# Nanobody variants against a PylC N-terminal domain-containing protein

The binder covered a largely helical surface of the target, a PylC N-terminal domain-containing protein from Bacteroidota, where leucine and tyrosine side chains lay among acidic ones. All structures were modelled, and whether a mutation strengthened, weakened or maintained binding was decided by computation, not measurement.

Target sequence: MNILITAANSAEAHRLKNQLNTENIILGDYLELPAFMLKSANMIRLPNPISLSYTHEMLTLCLDKEIKKVYALREEELTNLVKAEQLFGEYGIEVVHGS

Starting nanobody sequence: QVQLQESGGGLVQAGGSLTLSCAVSGLTFSRSITGWFRQAPGKEREFVAAIFVRDGYAYYTDSVKGRFTISRDNAKNTVFLQMNSLKPEDTAVYYCAARSVSGGRSLRKPSNAEYWGQGTQVTVSS

Modelled complex:
Amino acid sequence: MNILITAANSAEAHRLKNQLNTENIILGDYLELPAFMLKSANMIRLPNPISLSYTHEMLTLCLDKEIKKVYALREEELTNLVKAEQLFGEYGIEVVHGS
Amino acid sequence: QVQLQESGGGLVQAGGSLTLSCAVSGLTFSRSITGWFRQAPGKEREFVAAIFVRDGYAYYTDSVKGRFTISRDNAKNTVFLQMNSLKPEDTAVYYCAARSVSGGRSLRKPSNAEYWGQGTQVTVSS
């Protein structure tokens, strides 16, 4: 069971990873990531939120990576994923709202 | 009991087209991810294409993007694979595969398939 935290370029994402303190975390970003970060199996490039198929691109990626929980830290990501919360839930994926 | 019945395989010249069909029974078709894998002689079974049957969203392996199109007909409980611009390297046994949407996994690895068809041979001559 994996957890996705977005905005991997941000200090916020890394603070959240440390707070959750679990080994099943994948970090990702739709913005460009440095090559050394992408060498890690736990760091991935994400679909761009402006894509017309963003919701299904994220759904497919989550299913491919066995992600069950998504922390979307960028507003443009969260806005889109909240609209699809019921769809994600049908596939066993929780979209975490802000705390 | 779930059955996946493939049809439409055969011999075709390079550059040609072929349509495969997979009739699905004994599974709630609309709550499935259904798709195609293929296996060439001496190679591992590999992912080709899959479709989220309810939504109609499809995804493909890179080598077939732009040439193959997967679709479904919910009234007939059938998935189709339209194969265009065929190449000799597309020669393989093509297997229909399916899984339920429950369990939170894609249909991209053979180990994630819950059900398999018998396979249909596609041969592309040069």

Residues are numbered sequentially along each chain, without an antibody numbering scheme. At the start, the binder's CDR2 lay over target His56, Leu59, Thr60, Leu63 and Tyr91, with Phe52 against all but the histidine and Arg54 forming a salt bridge to target Glu90. CDR3 reached target Leu63, Asp64, Glu66, Lys68 and Tyr91. Each variant was made from, and compared with, the best design so far.

## 1. Ser106Arg

Ser106Arg in CDR3 was predicted to weaken binding severely and was dropped. The serine had nestled against target Leu63 and Asp64, hydrogen bonding to the latter. With arginine, the complex could not be modelled reliably. Despite the acidic neighbour, there was probably too little room for a long side chain.

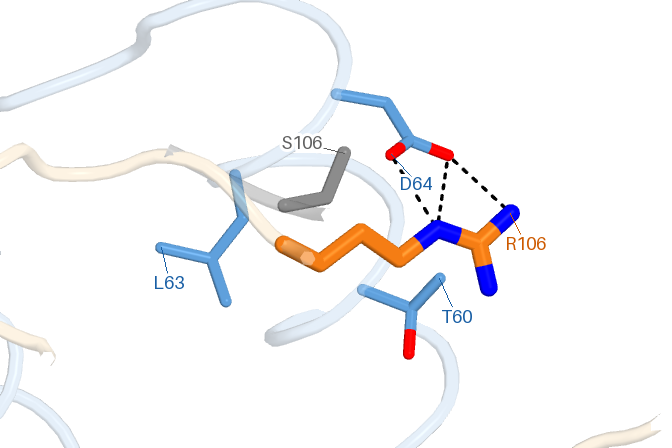
Ser106Arg near target Thr60, Leu63 and Asp64, with the old side chain gray, the new one orange and target residues blue. In every panel, a dashed line is a polar contact in that particular model; only those that persist from model to model count as bonds in the text.

## 2. Tyr57Phe+Gly104Ser

Predicted affinity fell with Tyr57Phe+Gly104Ser, and neither mutation was kept. In CDR2, phenylalanine rested on target His56 as tyrosine had. In CDR3, Gly104 had only grazed the target, whereas serine hydrogen bonded to the backbone of target Tyr91. These contacts did not explain the decline, and neither mutation could be singled out.

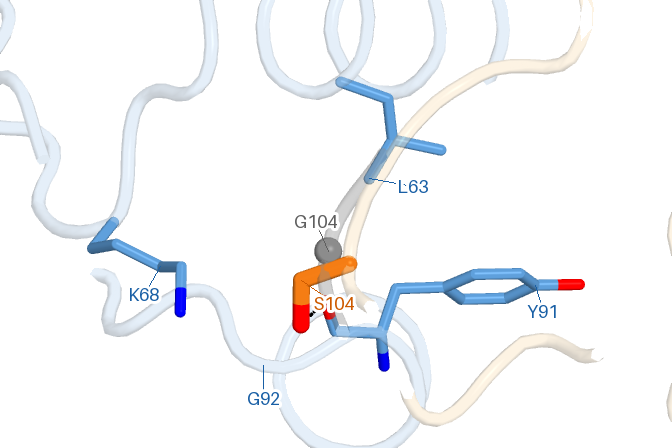
Gly104Ser beside target Leu63, Lys68, Tyr91 and Gly92.

## 3. Tyr57Arg+Ser106Ile

Tyr57Arg+Ser106Ile was far inferior by the score and was discarded. The original residues had engaged target His56 and target Leu63 and Asp64, respectively, but the variant had no dependable binding geometry. Branched isoleucine lacks serine's hydroxyl and may have crowded position 106, although Arg57 could also have contributed.

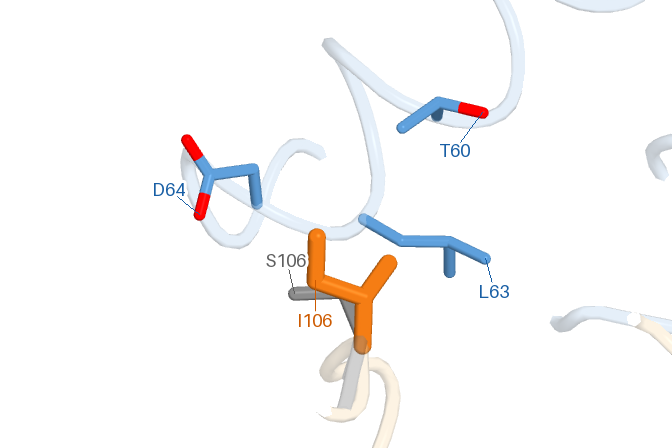
Ser106Ile with target Thr60, Leu63 and Asp64.

## 4. Arg105Leu

Arg105Leu in CDR3 left predicted binding essentially unchanged, so arginine stayed. Leucine still leaned on target Glu66 but could not form arginine's salt bridge to it. That charge pair apparently added little overall.

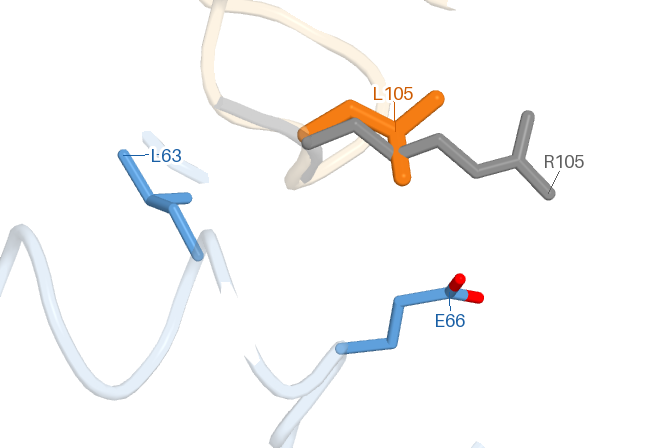
Arg105Leu next to target Leu63 and Glu66.

## 5. Asp55Glu

Asp55Glu in CDR2 was predicted to improve binding and entered the best design so far. Aspartate had touched and hydrogen bonded to target His56. Glutamate, longer by a methylene, still touched His56, reached target Leu87 and hydrogen bonded to target Tyr91 instead. The added reach seemed to outweigh its approach to the like charge of target Glu90.

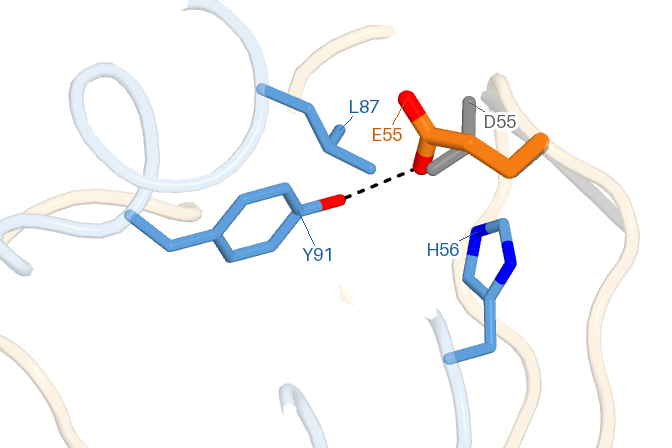
Asp55Glu among target His56, Leu87 and Tyr91.

## 6. Val101Ile

With Val101Ile in CDR3, predicted affinity rose, and the mutation was carried forward. Valine had contacted target Tyr91, while isoleucine also met target Glu90, plausibly covering more surface with its extra carbon. Elsewhere, binder Lys109 gained a salt bridge to target Glu66.

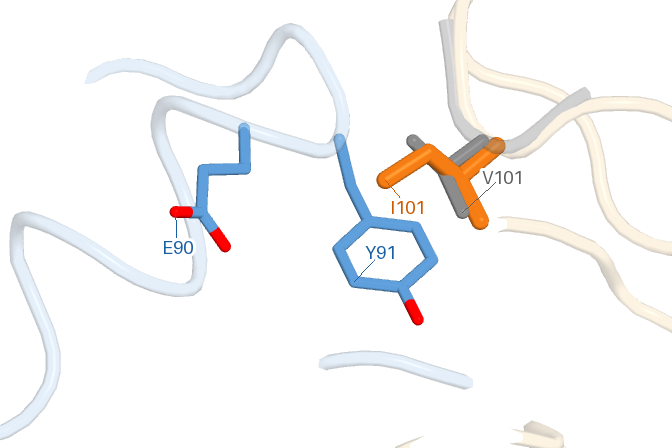
Val101Ile alongside target Glu90 and Tyr91.

## 7. Arg108Lys

Arg108Lys in CDR3 was expected to hurt binding and was rejected. Lysine preserved both the close contact and the salt bridge with target Asp64, but binder Phe52 lost contact with target Thr60. Charge alone seemed insufficient here; arginine's broad guanidinium group may have positioned the binder better.

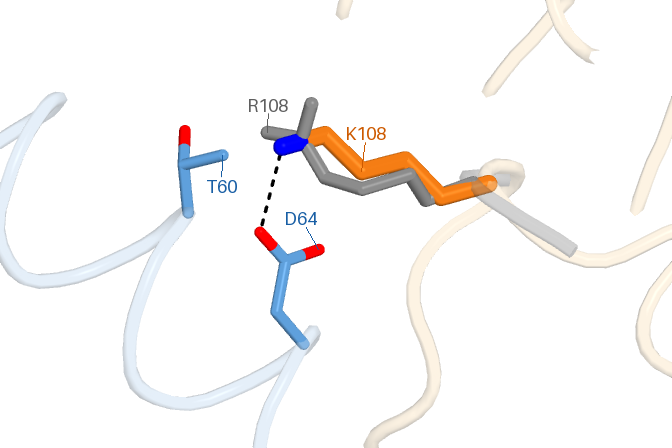
Arg108Lys with target Thr60 and Asp64.

## 8. Ser102Gly+Asn112Arg

Ser102Gly+Asn112Arg was superior by the score, and both CDR3 mutations were adopted. Neither original residue had contacted the target consistently. Gly102 made a main-chain hydrogen bond with the backbone of target Glu90, perhaps permitted by glycine's flexibility. Arg112 hydrogen bonded to the backbone of target Leu63 and Asp64 and formed a salt bridge with target Glu66.

Binder Lys109 lost its own bridge to Glu66, and binder Arg108 no longer pressed against Asp64, though it kept that salt bridge. The gain could not be assigned to either mutation alone.

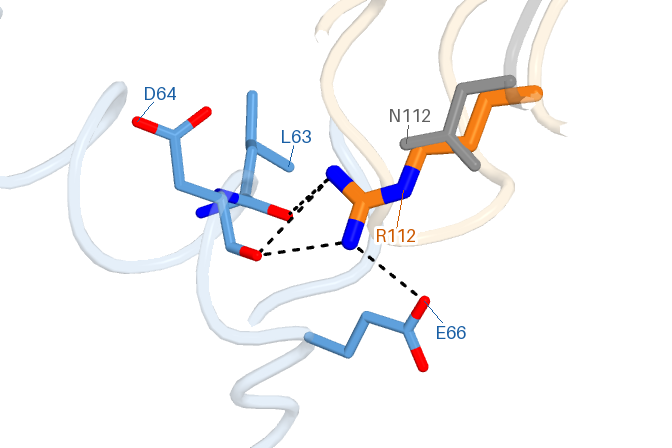
Asn112Arg near target Leu63, Asp64 and Glu66.

## 9. Tyr57Ser

Tyr57Ser made no appreciable difference to predicted affinity and was not retained. Serine stayed against target His56 and added a hydrogen bond to it, which may have compensated for the missing ring.

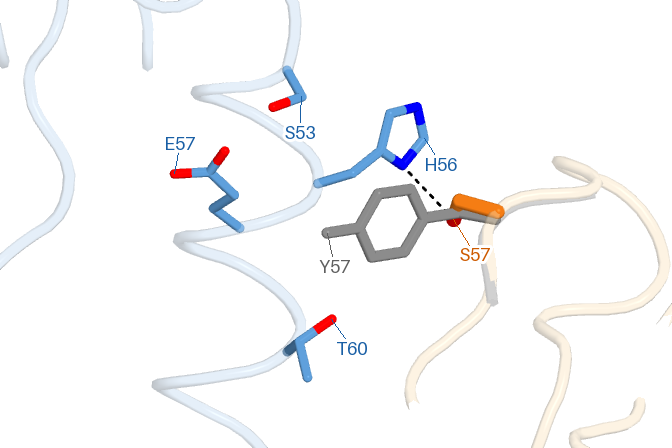
Tyr57Ser amid target Ser53, His56, Glu57 and Thr60.

## 10. Glu55Asp

The reversion Glu55Asp was predicted to impair binding, so glutamate remained. Aspartate recovered the hydrogen bond to target His56 but gave up contact with target Leu87 and Tyr91, including the hydrogen bond to the tyrosine. With charge unchanged, this again pointed to side-chain length.

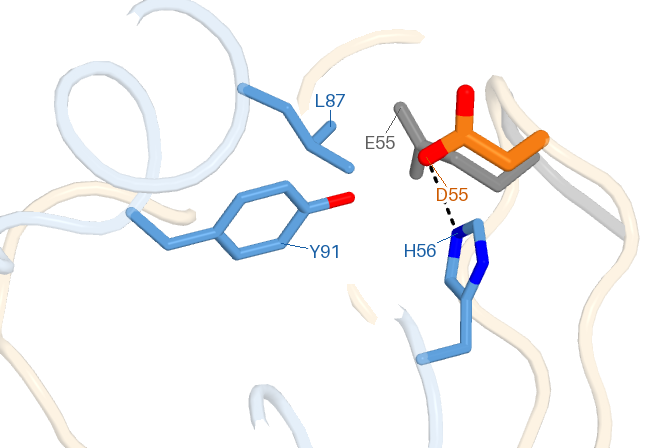
Glu55Asp beside target His56, Leu87 and Tyr91.

## 11. Gly102Ser+Gly104Lys

Predicted affinity fell sharply with Gly102Ser+Gly104Lys, and both glycines were kept. Their main chains had hydrogen bonded to the backbone of target Glu90 and Tyr91, respectively. Both bonds disappeared: Ser102 made no lasting contact, and Lys104 lay against target Met1 and Gly92.

Binder Ile33 also left target Tyr91, and binder Ile101 left target Glu90. Closer contact of binder Arg108 and Arg112 with target Asp64 did not compensate. The added side chains, separately or together, probably displaced the loop.

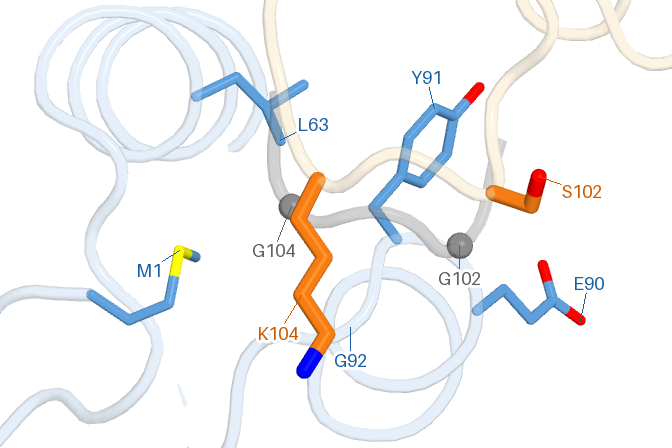
Gly102Ser and Gly104Lys with target Met1, Leu63, Glu90, Tyr91 and Gly92.

## 12. Tyr59Ser

Tyr59Ser in CDR2 was about level by the score, and tyrosine stayed. Its ring had rested on target Thr60, which serine scarcely reached. Binder Glu55 lost contact with target His56, while binder Tyr57 and Arg108 settled against target Leu59 and Asp64, respectively, possibly offsetting the losses.

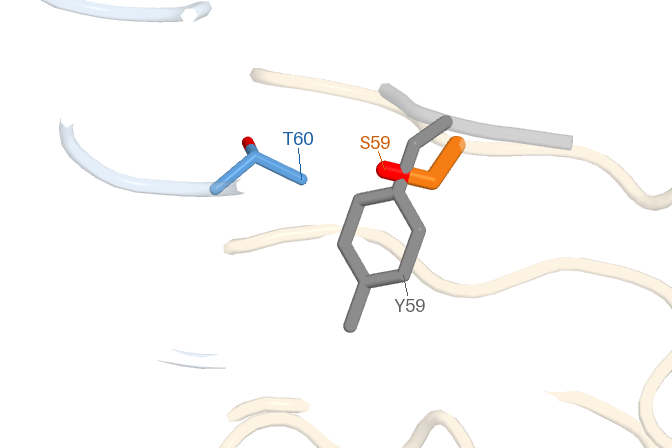
Tyr59Ser next to target Thr60.

## 13. Ser106Tyr+Arg112Lys

Ser106Tyr+Arg112Lys was predicted to impair binding greatly and was set aside. Both original residues had hydrogen bonded to target Leu63 and Asp64, and Arg112 had also paired with target Glu66. No credible complex emerged for the variant. Crowding at 106 would fit the earlier substitutions there, but lysine's more limited hydrogen bonding at 112 might also have mattered.

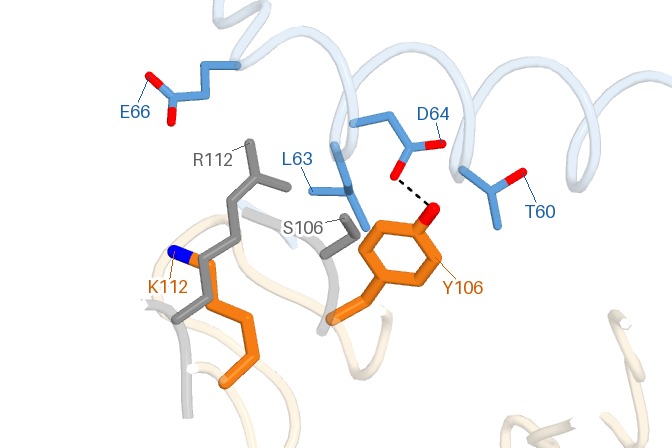
Ser106Tyr and Arg112Lys near target Thr60, Leu63, Asp64 and Glu66.

## 14. Ile33Arg+Arg108Gly

Ile33Arg+Arg108Gly was expected to hurt binding badly and was not taken forward. Ile33 in CDR1 had lain against target Tyr91, and Arg108 had formed a salt bridge with target Asp64. The variant's placement on the target was too uncertain to interpret. Putting a charge at a nonpolar contact, removing the salt bridge, or both could have been responsible.

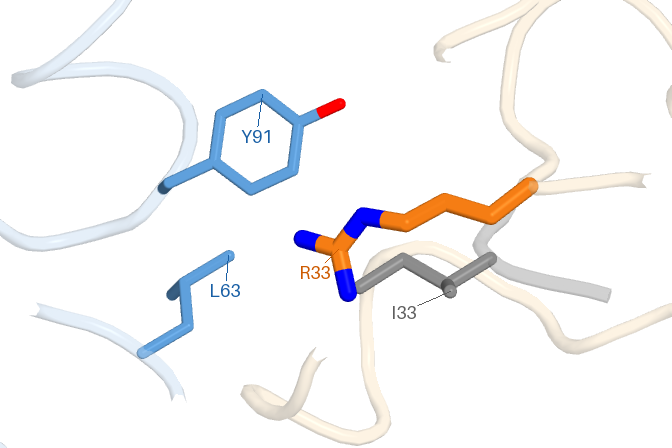
Ile33Arg beside target Leu63 and Tyr91.

## 15. Arg31Lys

Predicted binding held steady with Arg31Lys in CDR1, which was not adopted. Arginine had only brushed target Glu90, and lysine made no persistent contact, suggesting that little was at stake at this peripheral position.

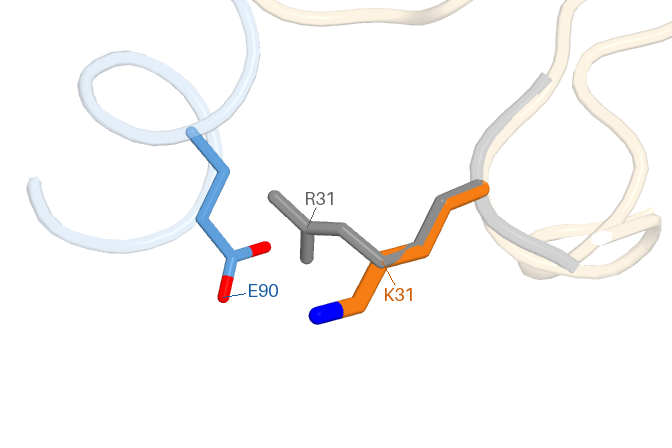
Arg31Lys near target Glu90.

## 16. Tyr59Leu

Tyr59Leu was predicted to weaken binding, and tyrosine was retained. Leucine still contacted target Thr60, but binder Arg112 lost its hydrogen bonds to the backbone of target Leu63 and Asp64. Since serine had been tolerated, loss of the ring was an unlikely explanation. Leucine's branched shape may instead have shifted how the binder sat.

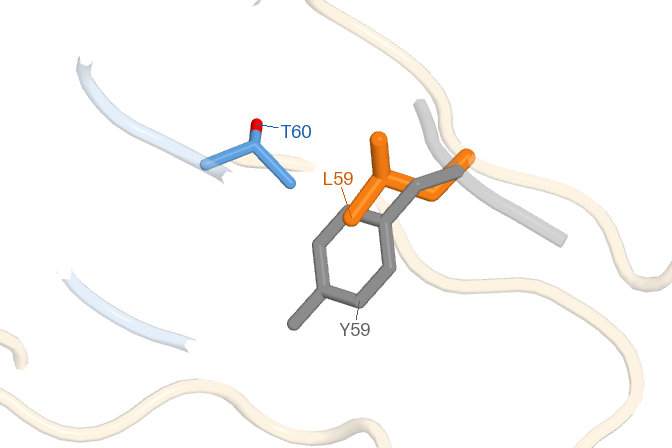
Tyr59Leu against target Thr60.

## The resulting design

The best design overall came from variant 8 and carried Asp55Glu+Val101Ile+Ser102Gly+Asn112Arg. It was far superior to the starting nanobody by the score, and its interface was predicted with confidence.

Final sequence: QVQLQESGGGLVQAGGSLTLSCAVSGLTFSRSITGWFRQAPGKEREFVAAIFVREGYAYYTDSVKGRFTISRDNAKNTVFLQMNSLKPEDTAVYYCAARSIGGGRSLRKPSRAEYWGQGTQVTVSS

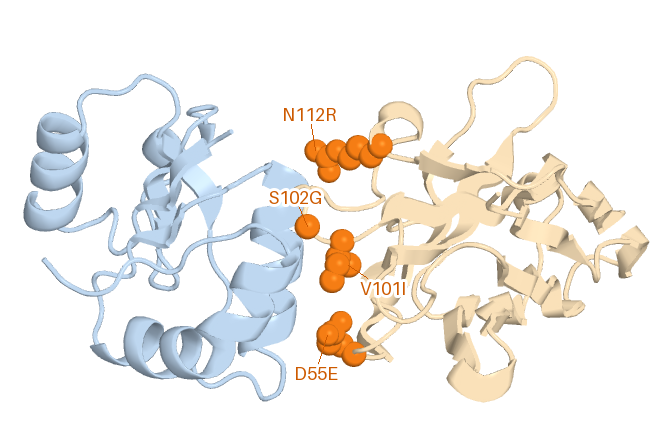
The whole final complex, with the target pale blue, the binder pale orange and side chains that differ from the start as orange spheres.

## What this target wants from a binder

The predictions favored nonpolar cover around target Tyr91, supplied by binder Ile33, Phe52 and Ile101, with Phe52 also spanning target Leu59, Thr60 and Leu63. Isoleucine was preferred to valine at 101. At 55, glutamate was preferred to aspartate in both directions of the swap, apparently for its reach to target Leu87 and Tyr91. Binder Arg54 paired with target Glu90, but neither it nor Phe52 was varied.

In CDR3, the models favored glycines at 102 and 104, lying against the backbone of target Glu90 and Tyr91, and a small, polar serine at 106 against target Leu63 and Asp64. They also favored arginines at 108 and 112, facing target Asp64 and Glu66. The evidence for 102, 104 and 112 came only from paired mutations.

Binder positions 31, 57, 59 and 105 each tolerated a substitution without predicted gain. The predictions argued most strongly against bulk at 106, and also against side chains on the two glycines, lysine at 108, leucine at 59, and combining a charge at 33 with the loss of Arg108.